# Reviewing a minibinder against isopentenyl-diphosphate Delta-isomerase

A tyrosine on a loop of bacterial isopentenyl-diphosphate Delta-isomerase offers a binder both an aromatic ring to lean on and a backbone to hydrogen-bond with. The surrounding site mixes hydrophobic and charged side chains, and the starting design against it is a helical minibinder of 80 residues. All structures and binding outcomes here come from computation, not from experiment.

Target sequence: MRRGPGNRPRASVGSLLVSEESVVLIDEEDRELGVGEKLAVHVSGQLHRAFSVFAFNPAGELLLQRRALGKYHSPGLWTNSACGHPRPGETTEAAAARRFREELGIDAGALREVGILRYRAELADLVENELDHLLVCEVSVDPDPDPDEVVEWRFVPVAELDAWIARARETEFTAWFPPAWEIVSPALPSSRA

Starting binder: QESAFSLLLRRAAEELERGDGEVRFSPEEIERLRAAAEEQARSMPESFARRLSEFLARIADRGSVSVRDLARFLSDFLIR

Folding the sequences together gives this model.
């Protein structure tokens, strides 16, 4: 059979961008329903899986990041250590480790899930509709962040953080961070208080 | 007035639905996007405006961008 330069078979519409920019579609019980392309899912507002990482140093201080000023979503606001979306077939812990490395330039310690935030928000023409899995870990070195993702970082003692949120919740923090912190904070060992 | 991100997002959403691998822009659409981005630059950080301008320059050079590249760009800026 002769073959010359020709058209590639068209990929199925449902599989376009599946591997790298896909998210896991879920029901309210976190059961997997399928996969979707990340941008399309945020346009349609379908419920999907997400995660947020809360990393602590040996002194028990929380690593906060300040989102890069170039980000459209919550630019310049303080938030948890890292966040993102598991890819199809990726465990939430594996996704969190991967994204932690990408954003912060260092390896996360062992990741442990401590809760889930049911999170829905609208921004311009996008909808975030998520079960946000909340994970904790330890880090022993300072981050070396990607400047396209993170403009600033701090290790913050828990008591100082609580006071800071109380005075600046709506002006200095992302919308998901304070409610996520309300779930994570009570789940920490009391020795960090 | 519609932002450059809203214009790009609408085109991305249309092309994701159709399943095409590439988004094509007419010279008129490219100029409309540039004009919208210039107007937005007055109210956005300089680094943000520069990244948008660089992306639009890539589109202008080729007349098109892959759906994957457009979706990735928009996701990086618009999605947490």
């Amino acid at each position: 059979m002769r073959r010359g330069p020709g058209n590639r078979p068209r990929a199925s519409v449902g599989s376009l961008l599946v591997s790298e920019e896909s998210v896991v579609l879920i029901d309210e019980e976190d059961r997997e329903l399928g996969v979707g392309e990340k941008l399309a899912v945020h346009v349609s507002g379908q419920l999907h899986r997400a995660f947020s990482v809360f990393a602590f140093n040996p002194a028990g201080e929380l690593l906060l990041q300040r989102r890069a000023l170039g980000k459209y979503h919550s630019p310049g606001l303080w938030t948890n250590s890292a966040c993102g979306h598991p890819r199809p077939g990726e465990t939430t812990e594996a996704a969190a480790a991967r994204r932690f490395r990408e954003e912060l330039g260092i390896d996360a310690g062992a990741l442990r899930e401590v809760g889930i935030l049911r999170y829905r928000a609208e921004l311009a023409d996008l909808v975030e509709n998520e079960l946000d899995h909340l994970l904790v870990c330890e880090v022993s070195v300072d981050p070396d962040p990607d400047p396209d993702e993170v403009v600033e970082w701090r290790f913050v003692p828990v008591a100082e953080l609580d006071a800071w949120i109380a005075r600046a919740r709506e002006t200095e923090f992302t919308a998901w961070f304070p409610p996520a912190w309300e779930i994570v904070s009570p789940a920490l060992p009391s020795s960090r208080a | 007035q519609e932002s450059a991100f809203s214009l790009l997002l609408r085109r991305a959403a249309e092309e994701l639905e159709r399943g095409d691998g590439e988004v094509r822009f007419s010279p008129e659409e490219i100029e409309r996007l540039r004009a919208a981005a210039e107007e937005q630059a007055r109210s956005m950080p300089e680094s943000f405006a520069r990244r948008l301008s660089e992306f639009l320059a890539r589109i202008a050079d080729r007349g098109s961008v892959s759906v994957r590249d457009l979706a990735r760009f928009l996701s990086d800026f618009l999605i947490r």

That tyrosine, target Tyr72, initially meets binder Phe5, Phe77 and Leu78. Binder helices 1 and 4 gather around target Leu39, while the binder's terminal Arg80 reaches a cluster of acidic residues. Each candidate is built from and compared with the parent, the best design so far.

## 1. L78M

Once L78M is introduced, the predicted interaction with the target persists essentially unaltered. At this helix 4 position, methionine rests against target Tyr72 and Leu126 just as leucine does, so a hydrophobic side chain of similar size seems to serve equally well. The change is not kept.

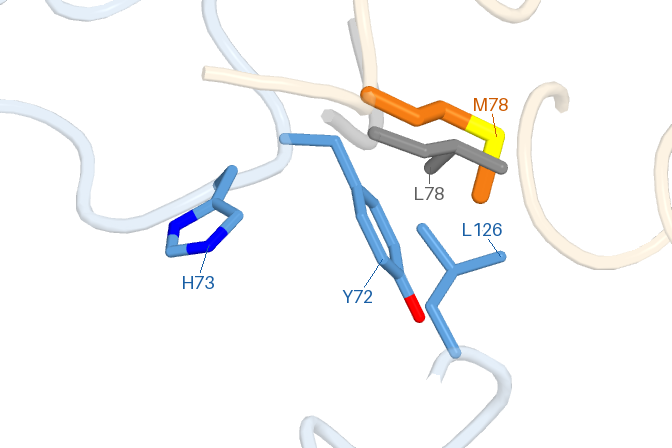
L78M beside target Tyr72, His73 and Leu126, with the old side chain gray, the new one orange and target residues blue. Dashes in these pictures mark polar contacts in a single prediction; the discussion ignores those that don't recur across predictions.

## 2. L9Y

There is reason to expect that L9Y makes binding much weaker. In the parent, Leu9 on helix 1 nestles among target Leu39, Asp125 and Leu126. With tyrosine, the binder cannot be placed reliably, so it is only an inference that the larger, hydroxyl-bearing ring fits this space poorly. Leu9 stays.

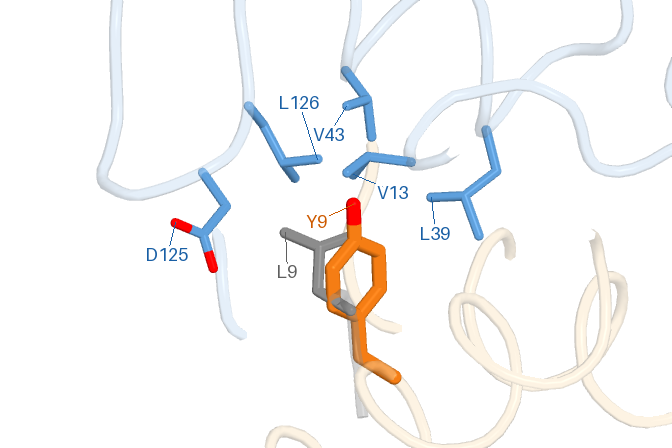
L9Y, shown with target Leu39, Val43, Asp125 and Leu126.

## 3. S43A + S75G + L78M

The predicted effect of S43A + S75G + L78M on binding is negative. Binder position 43, in helix 2, has no stable contact before or after. On helix 4, Gly75 gives up serine's light touch on target Lys38 and Leu39, and Met78 keeps target Leu126 but loses Tyr72. The binder shifts, forming backbone hydrogen bonds to target Leu69 and Gly70 while its Arg72 loses a salt bridge to target Glu21. L78M is neutral alone, but no single culprit is isolated, and the parent stands.

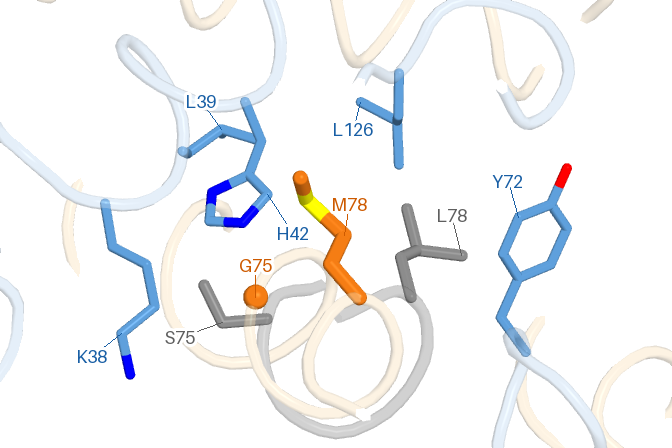
L78M and S75G near target Lys38, Leu39, Tyr72 and Leu126.

## 4. F5L + S75G + L78M

The model suggests that F5L + S75G + L78M leaves affinity about where it was. Leu5 on helix 1 only grazes target Tyr72, where phenylalanine makes fuller contact. Binder Gly75 brushes target Lys38, and binder Met78 holds both target Tyr72 and Leu126. The pair shared with candidate 3 is therefore tolerated in at least this setting. None of the changes is kept.

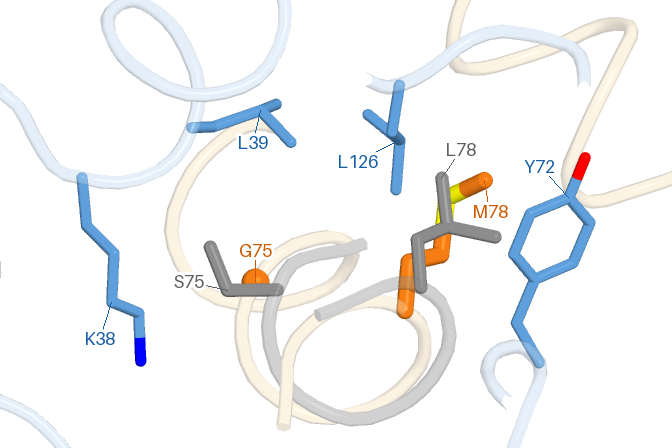
L78M and S75G with target Lys38, Leu39, Tyr72 and Leu126.

## 5. A71R

Once A71R is introduced, the modelled interaction weakens. Ala71 on helix 4 sits against target Leu39. Arginine keeps that contact and reaches target Glu37 without forming a salt bridge, while binder Leu16 loses hold of Leu39. The bulky guanidinium group may disturb nearby packing without earning a charge pair in return. Ala71 stays.

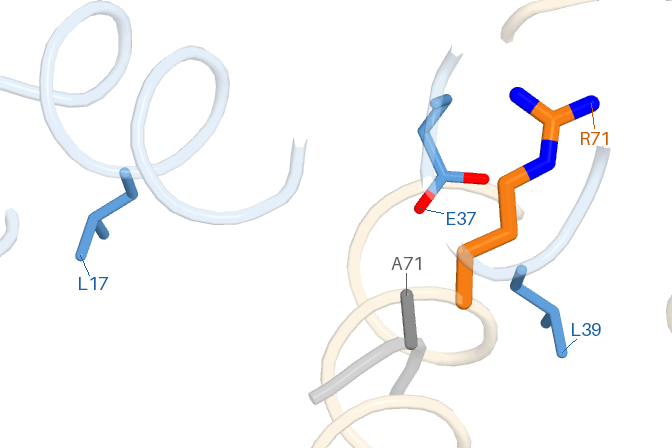
A71R beside target Leu17, Glu37 and Leu39.

## 6. L9Y + L78F + R80P

There is reason to expect that L9Y + L78F + R80P makes binding far weaker. Proline at the binder's terminus cannot reproduce arginine's salt bridges to target Glu128, Glu130 and Asp132. In a shifted pose, binder Tyr9 moves to target Val13 and Val43, and binder Phe78 retains target Tyr72 but not Leu126. L9Y is already very damaging alone, so the cost of the other changes is unknown. The candidate is dropped.

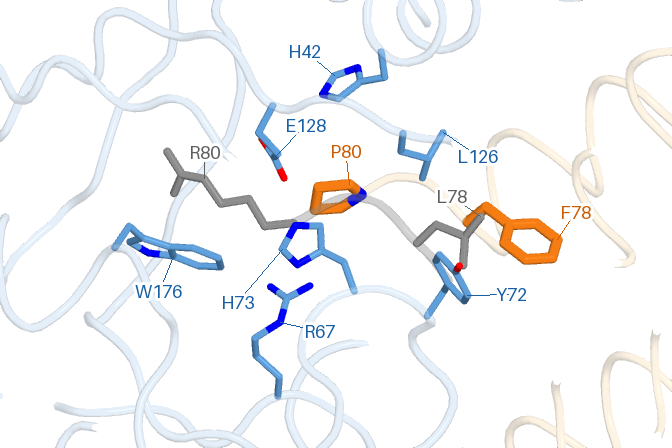
R80P and L78F with target Tyr72, His73, Leu126, Glu128 and Trp176.

## 7. L16M + D20L + S75T

The computed effect of L16M + D20L + S75T on binding is negative. In the loop after helix 1, binder Leu16 covers target Leu39 and Ala40, whereas methionine turns to the target's own Leu16. Binder position 20 makes no lasting contact either way, and binder Thr75 settles against target Lys38. Uncovering Leu39 is a plausible cause, though not an isolated one. The parent is retained.

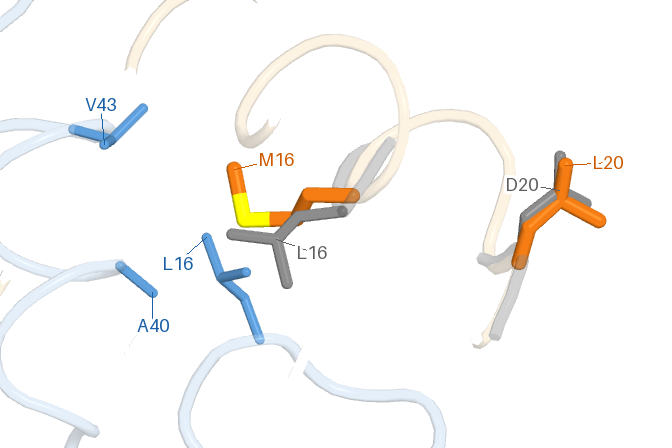
L16M and D20L near target Leu16, Ala40 and Val43, with the old binder laid onto the new pose.

## 8. F48P + R68N + R80M

The model suggests that F48P + R68N + R80M leaves affinity far lower than before. In the parent, Phe48 touches target Gly70, Arg68 touches target Leu17, and Arg80 pairs with the acidic cluster. The candidate has no trustworthy pose to compare. Proline may distort helix 3, and methionine removes the terminal side chain's positive charge, but their contributions cannot be separated. Nothing is carried forward.

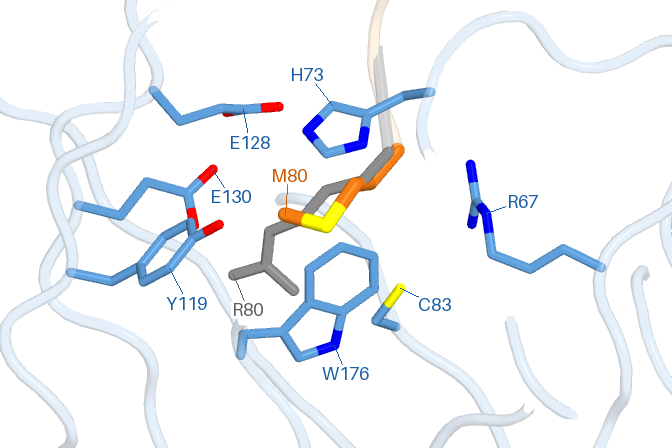
R80M among target His73, Tyr119, Glu128, Glu130 and Trp176.

## 9. A13K

Once A13K is introduced, the predicted interaction strengthens. Ala13 on helix 1 has no consistent partner, but lysine reaches target Val43, presumably using the hydrocarbon stretch of its long side chain. Elsewhere, binder Phe48 meets target Lys71 and binder Arg51 forms a salt bridge with target Asp148. Both also appear in the neutral candidate 4, which makes the Val43 contact the likelier explanation. A13K joins the parent.

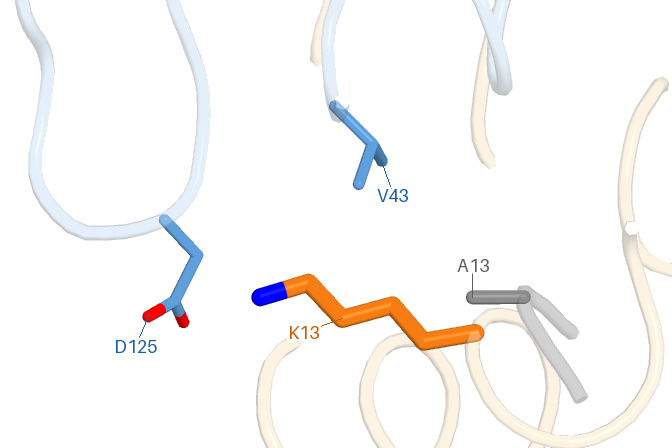
A13K beside target Val43 and Asp125.

## 10. F5L

There is reason to expect that F5L makes binding neither stronger nor weaker. In the current parent, Phe5 no longer engages the target steadily, and leucine does not either, so there seems little to gain or lose. The parent keeps Phe5.

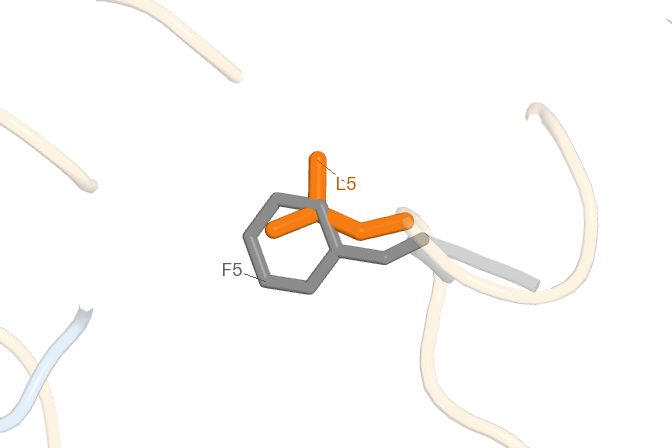
F5L, with no target residue near enough to be drawn.

## 11. L9M + A12L + R68K

The predicted effect of L9M + A12L + R68K on binding is strongly negative. Binder Met9 keeps target Leu39 but trades Asp125 and Leu126 for Val43. One helical turn away, Leu12 presses on target Leu39, which alanine only skims, and binder position 68 has no stable contact in either design. Binder Leu16 also loses target Ala40, and binder Leu78 loses target Leu126. Reshaping this face of helix 1 may unsettle the hydrophobic fit, although neither change there is tested alone. The candidate is set aside.

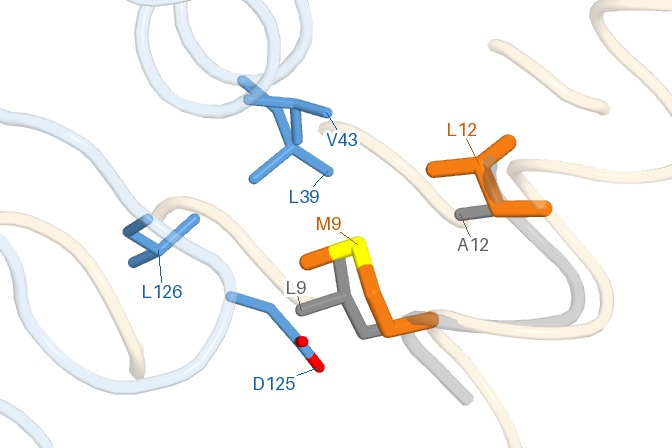
L9M and A12L with target Leu39, Val43, Asp125 and Leu126.

## 12. G19L

The model suggests that G19L leaves affinity higher than before. Glycine in this binder loop has no side chain to offer, whereas leucine lies against target Glu37, whose methylene groups can accept a nonpolar neighbour. The added surface apparently outweighs a lost contact between binder Pro45 and target Leu69. G19L is carried forward with A13K.

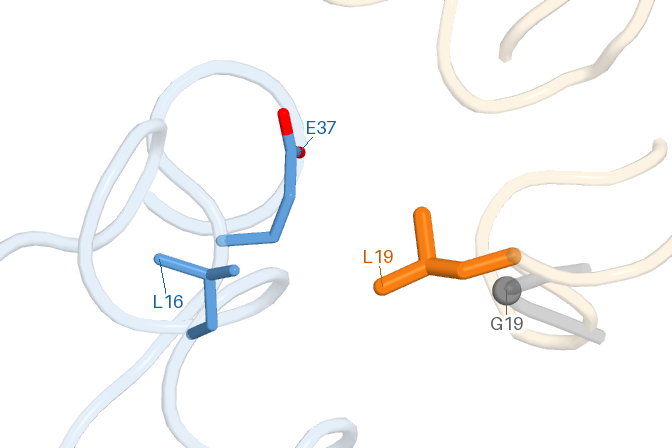
G19L beside target Leu16 and Glu37.

## 13. S75E

Once S75E is introduced, the computed interaction weakens. Ser75 on helix 4 lightly touches target Glu37, Lys38 and Leu39. Glutamate packs more closely against the latter pair and hydrogen-bonds to the Leu39 backbone, but it also brings a negative charge close to Glu37. Repulsion probably costs more than the new contacts return. Ser75 stays.

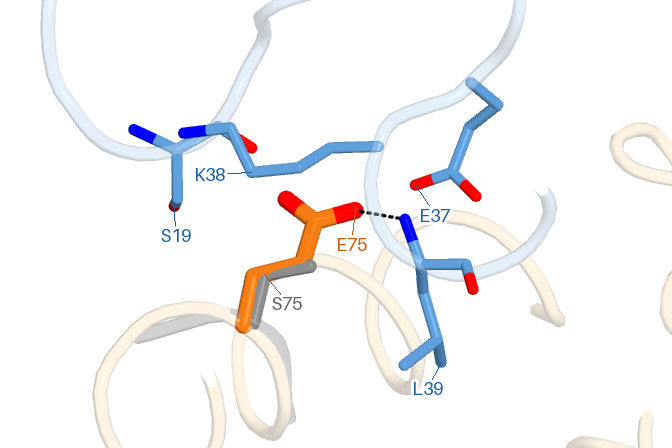
S75E near target Ser19, Glu37, Lys38 and Leu39.

## 14. A71K

There is reason to expect that A71K makes little difference to binding. Binder Lys71 keeps alanine's contact with target Leu39 and, unlike the arginine tried on an earlier parent, forms a salt bridge with target Glu37. However, binder Leu19 loses Glu37, and binder Ser47 and Phe48 let go of target Asp148. Gains and losses appear to cancel, and the change is not adopted.

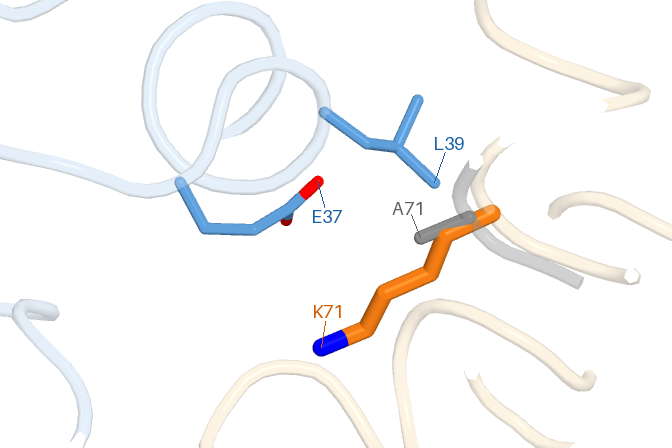
A71K beside target Glu37 and Leu39.

## 15. F5L + E15H + F77M

The predicted effect of F5L + E15H + F77M on binding is positive. On helix 1, Leu5 now reaches target Tyr72, while position 15 still has no steady partner. On helix 4, Met77 extends phenylalanine's backbone hydrogen bonding with target Tyr72 to include His73. Binder Phe48 also gains target Tyr72, and binder Arg80 adds a backbone hydrogen bond with target Glu128, though some contacts with target Asp148 and Glu21 disappear.

Flexible methionine may let the backbone sit closer to the target loop. F5L is neutral alone on an earlier parent, but the credit here belongs to the combination, and all three changes are kept.

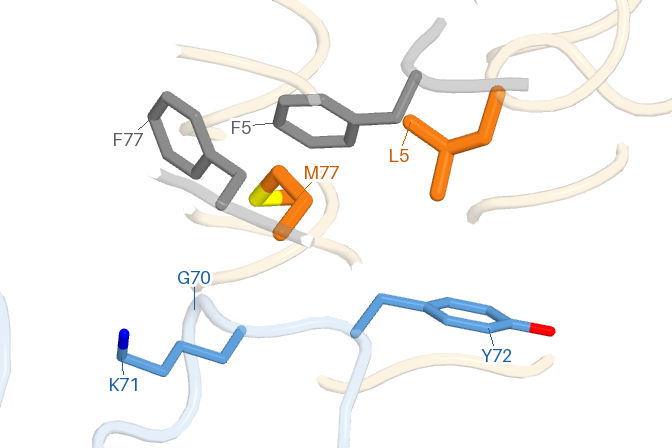
F77M and F5L with target Gly70, Lys71 and Tyr72.

## 16. I79V

The model suggests that I79V leaves affinity roughly where it was. Next to the binder's terminus, Ile79 contacts target Lys38, Leu39 and His42, while the shorter valine retains only His42. The extra reach seems dispensable, but removing it brings no gain, so Ile79 stays.

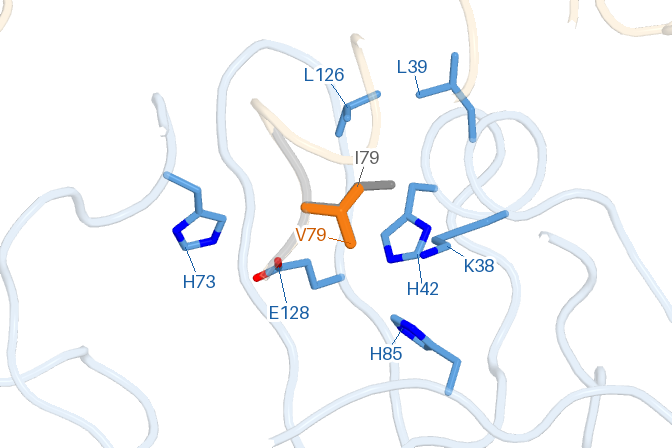
I79V among target Lys38, Leu39, His42 and His73.

## The resulting design and what the target wants

The best design is candidate 15, which carries F5L + A13K + E15H + G19L + F77M relative to the start. It is predicted to bind far better than the starting design, with a confidently modelled interface.

Final binder: QESALSLLLRRAKEHLERLDGEVRFSPEEIERLRAAAEEQARSMPESFARRLSEFLARIADRGSVSVRDLARFLSDMLIR

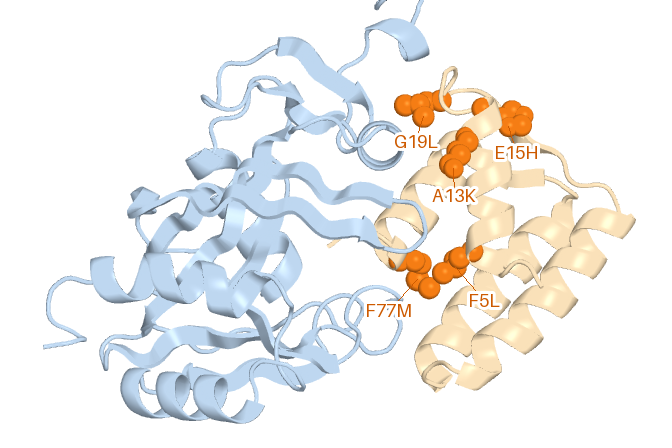
The whole final complex, with the target pale blue, the binder pale orange and side chains that differ from the start as orange spheres.

The predictions favor a close hydrophobic fit around target Leu39 and Leu126, supplied by binder Leu9, Leu16, Ala71, Leu74, Leu78 and Ile79. Leucine at position 9 has the most direct support, while position 78 accepts methionine and position 79 accepts valine. At the edge of this patch, longer side chains help: binder Lys13 reaches target Val43, and binder Leu19 reaches target Glu37.

At target Tyr72, the favored design combines backbone hydrogen bonding from binder Met77 with nonpolar packing from binder Leu5, Met44, Phe48 and Leu78. It answers acidic patches with arginine, pairing binder Arg80 with target Glu130 and Asp132, and binder Arg68 and Arg72 with the target's Glu20–Glu21 stretch. Arg80 looks worth keeping, although it is only ever replaced alongside other changes.

The predictions disfavor tyrosine at binder position 9, arginine at 71 and a negative charge at 75. On evidence from combined changes only, they also argue against methionine at 9 or 16, extra bulk at 12 and proline at 48 or 80.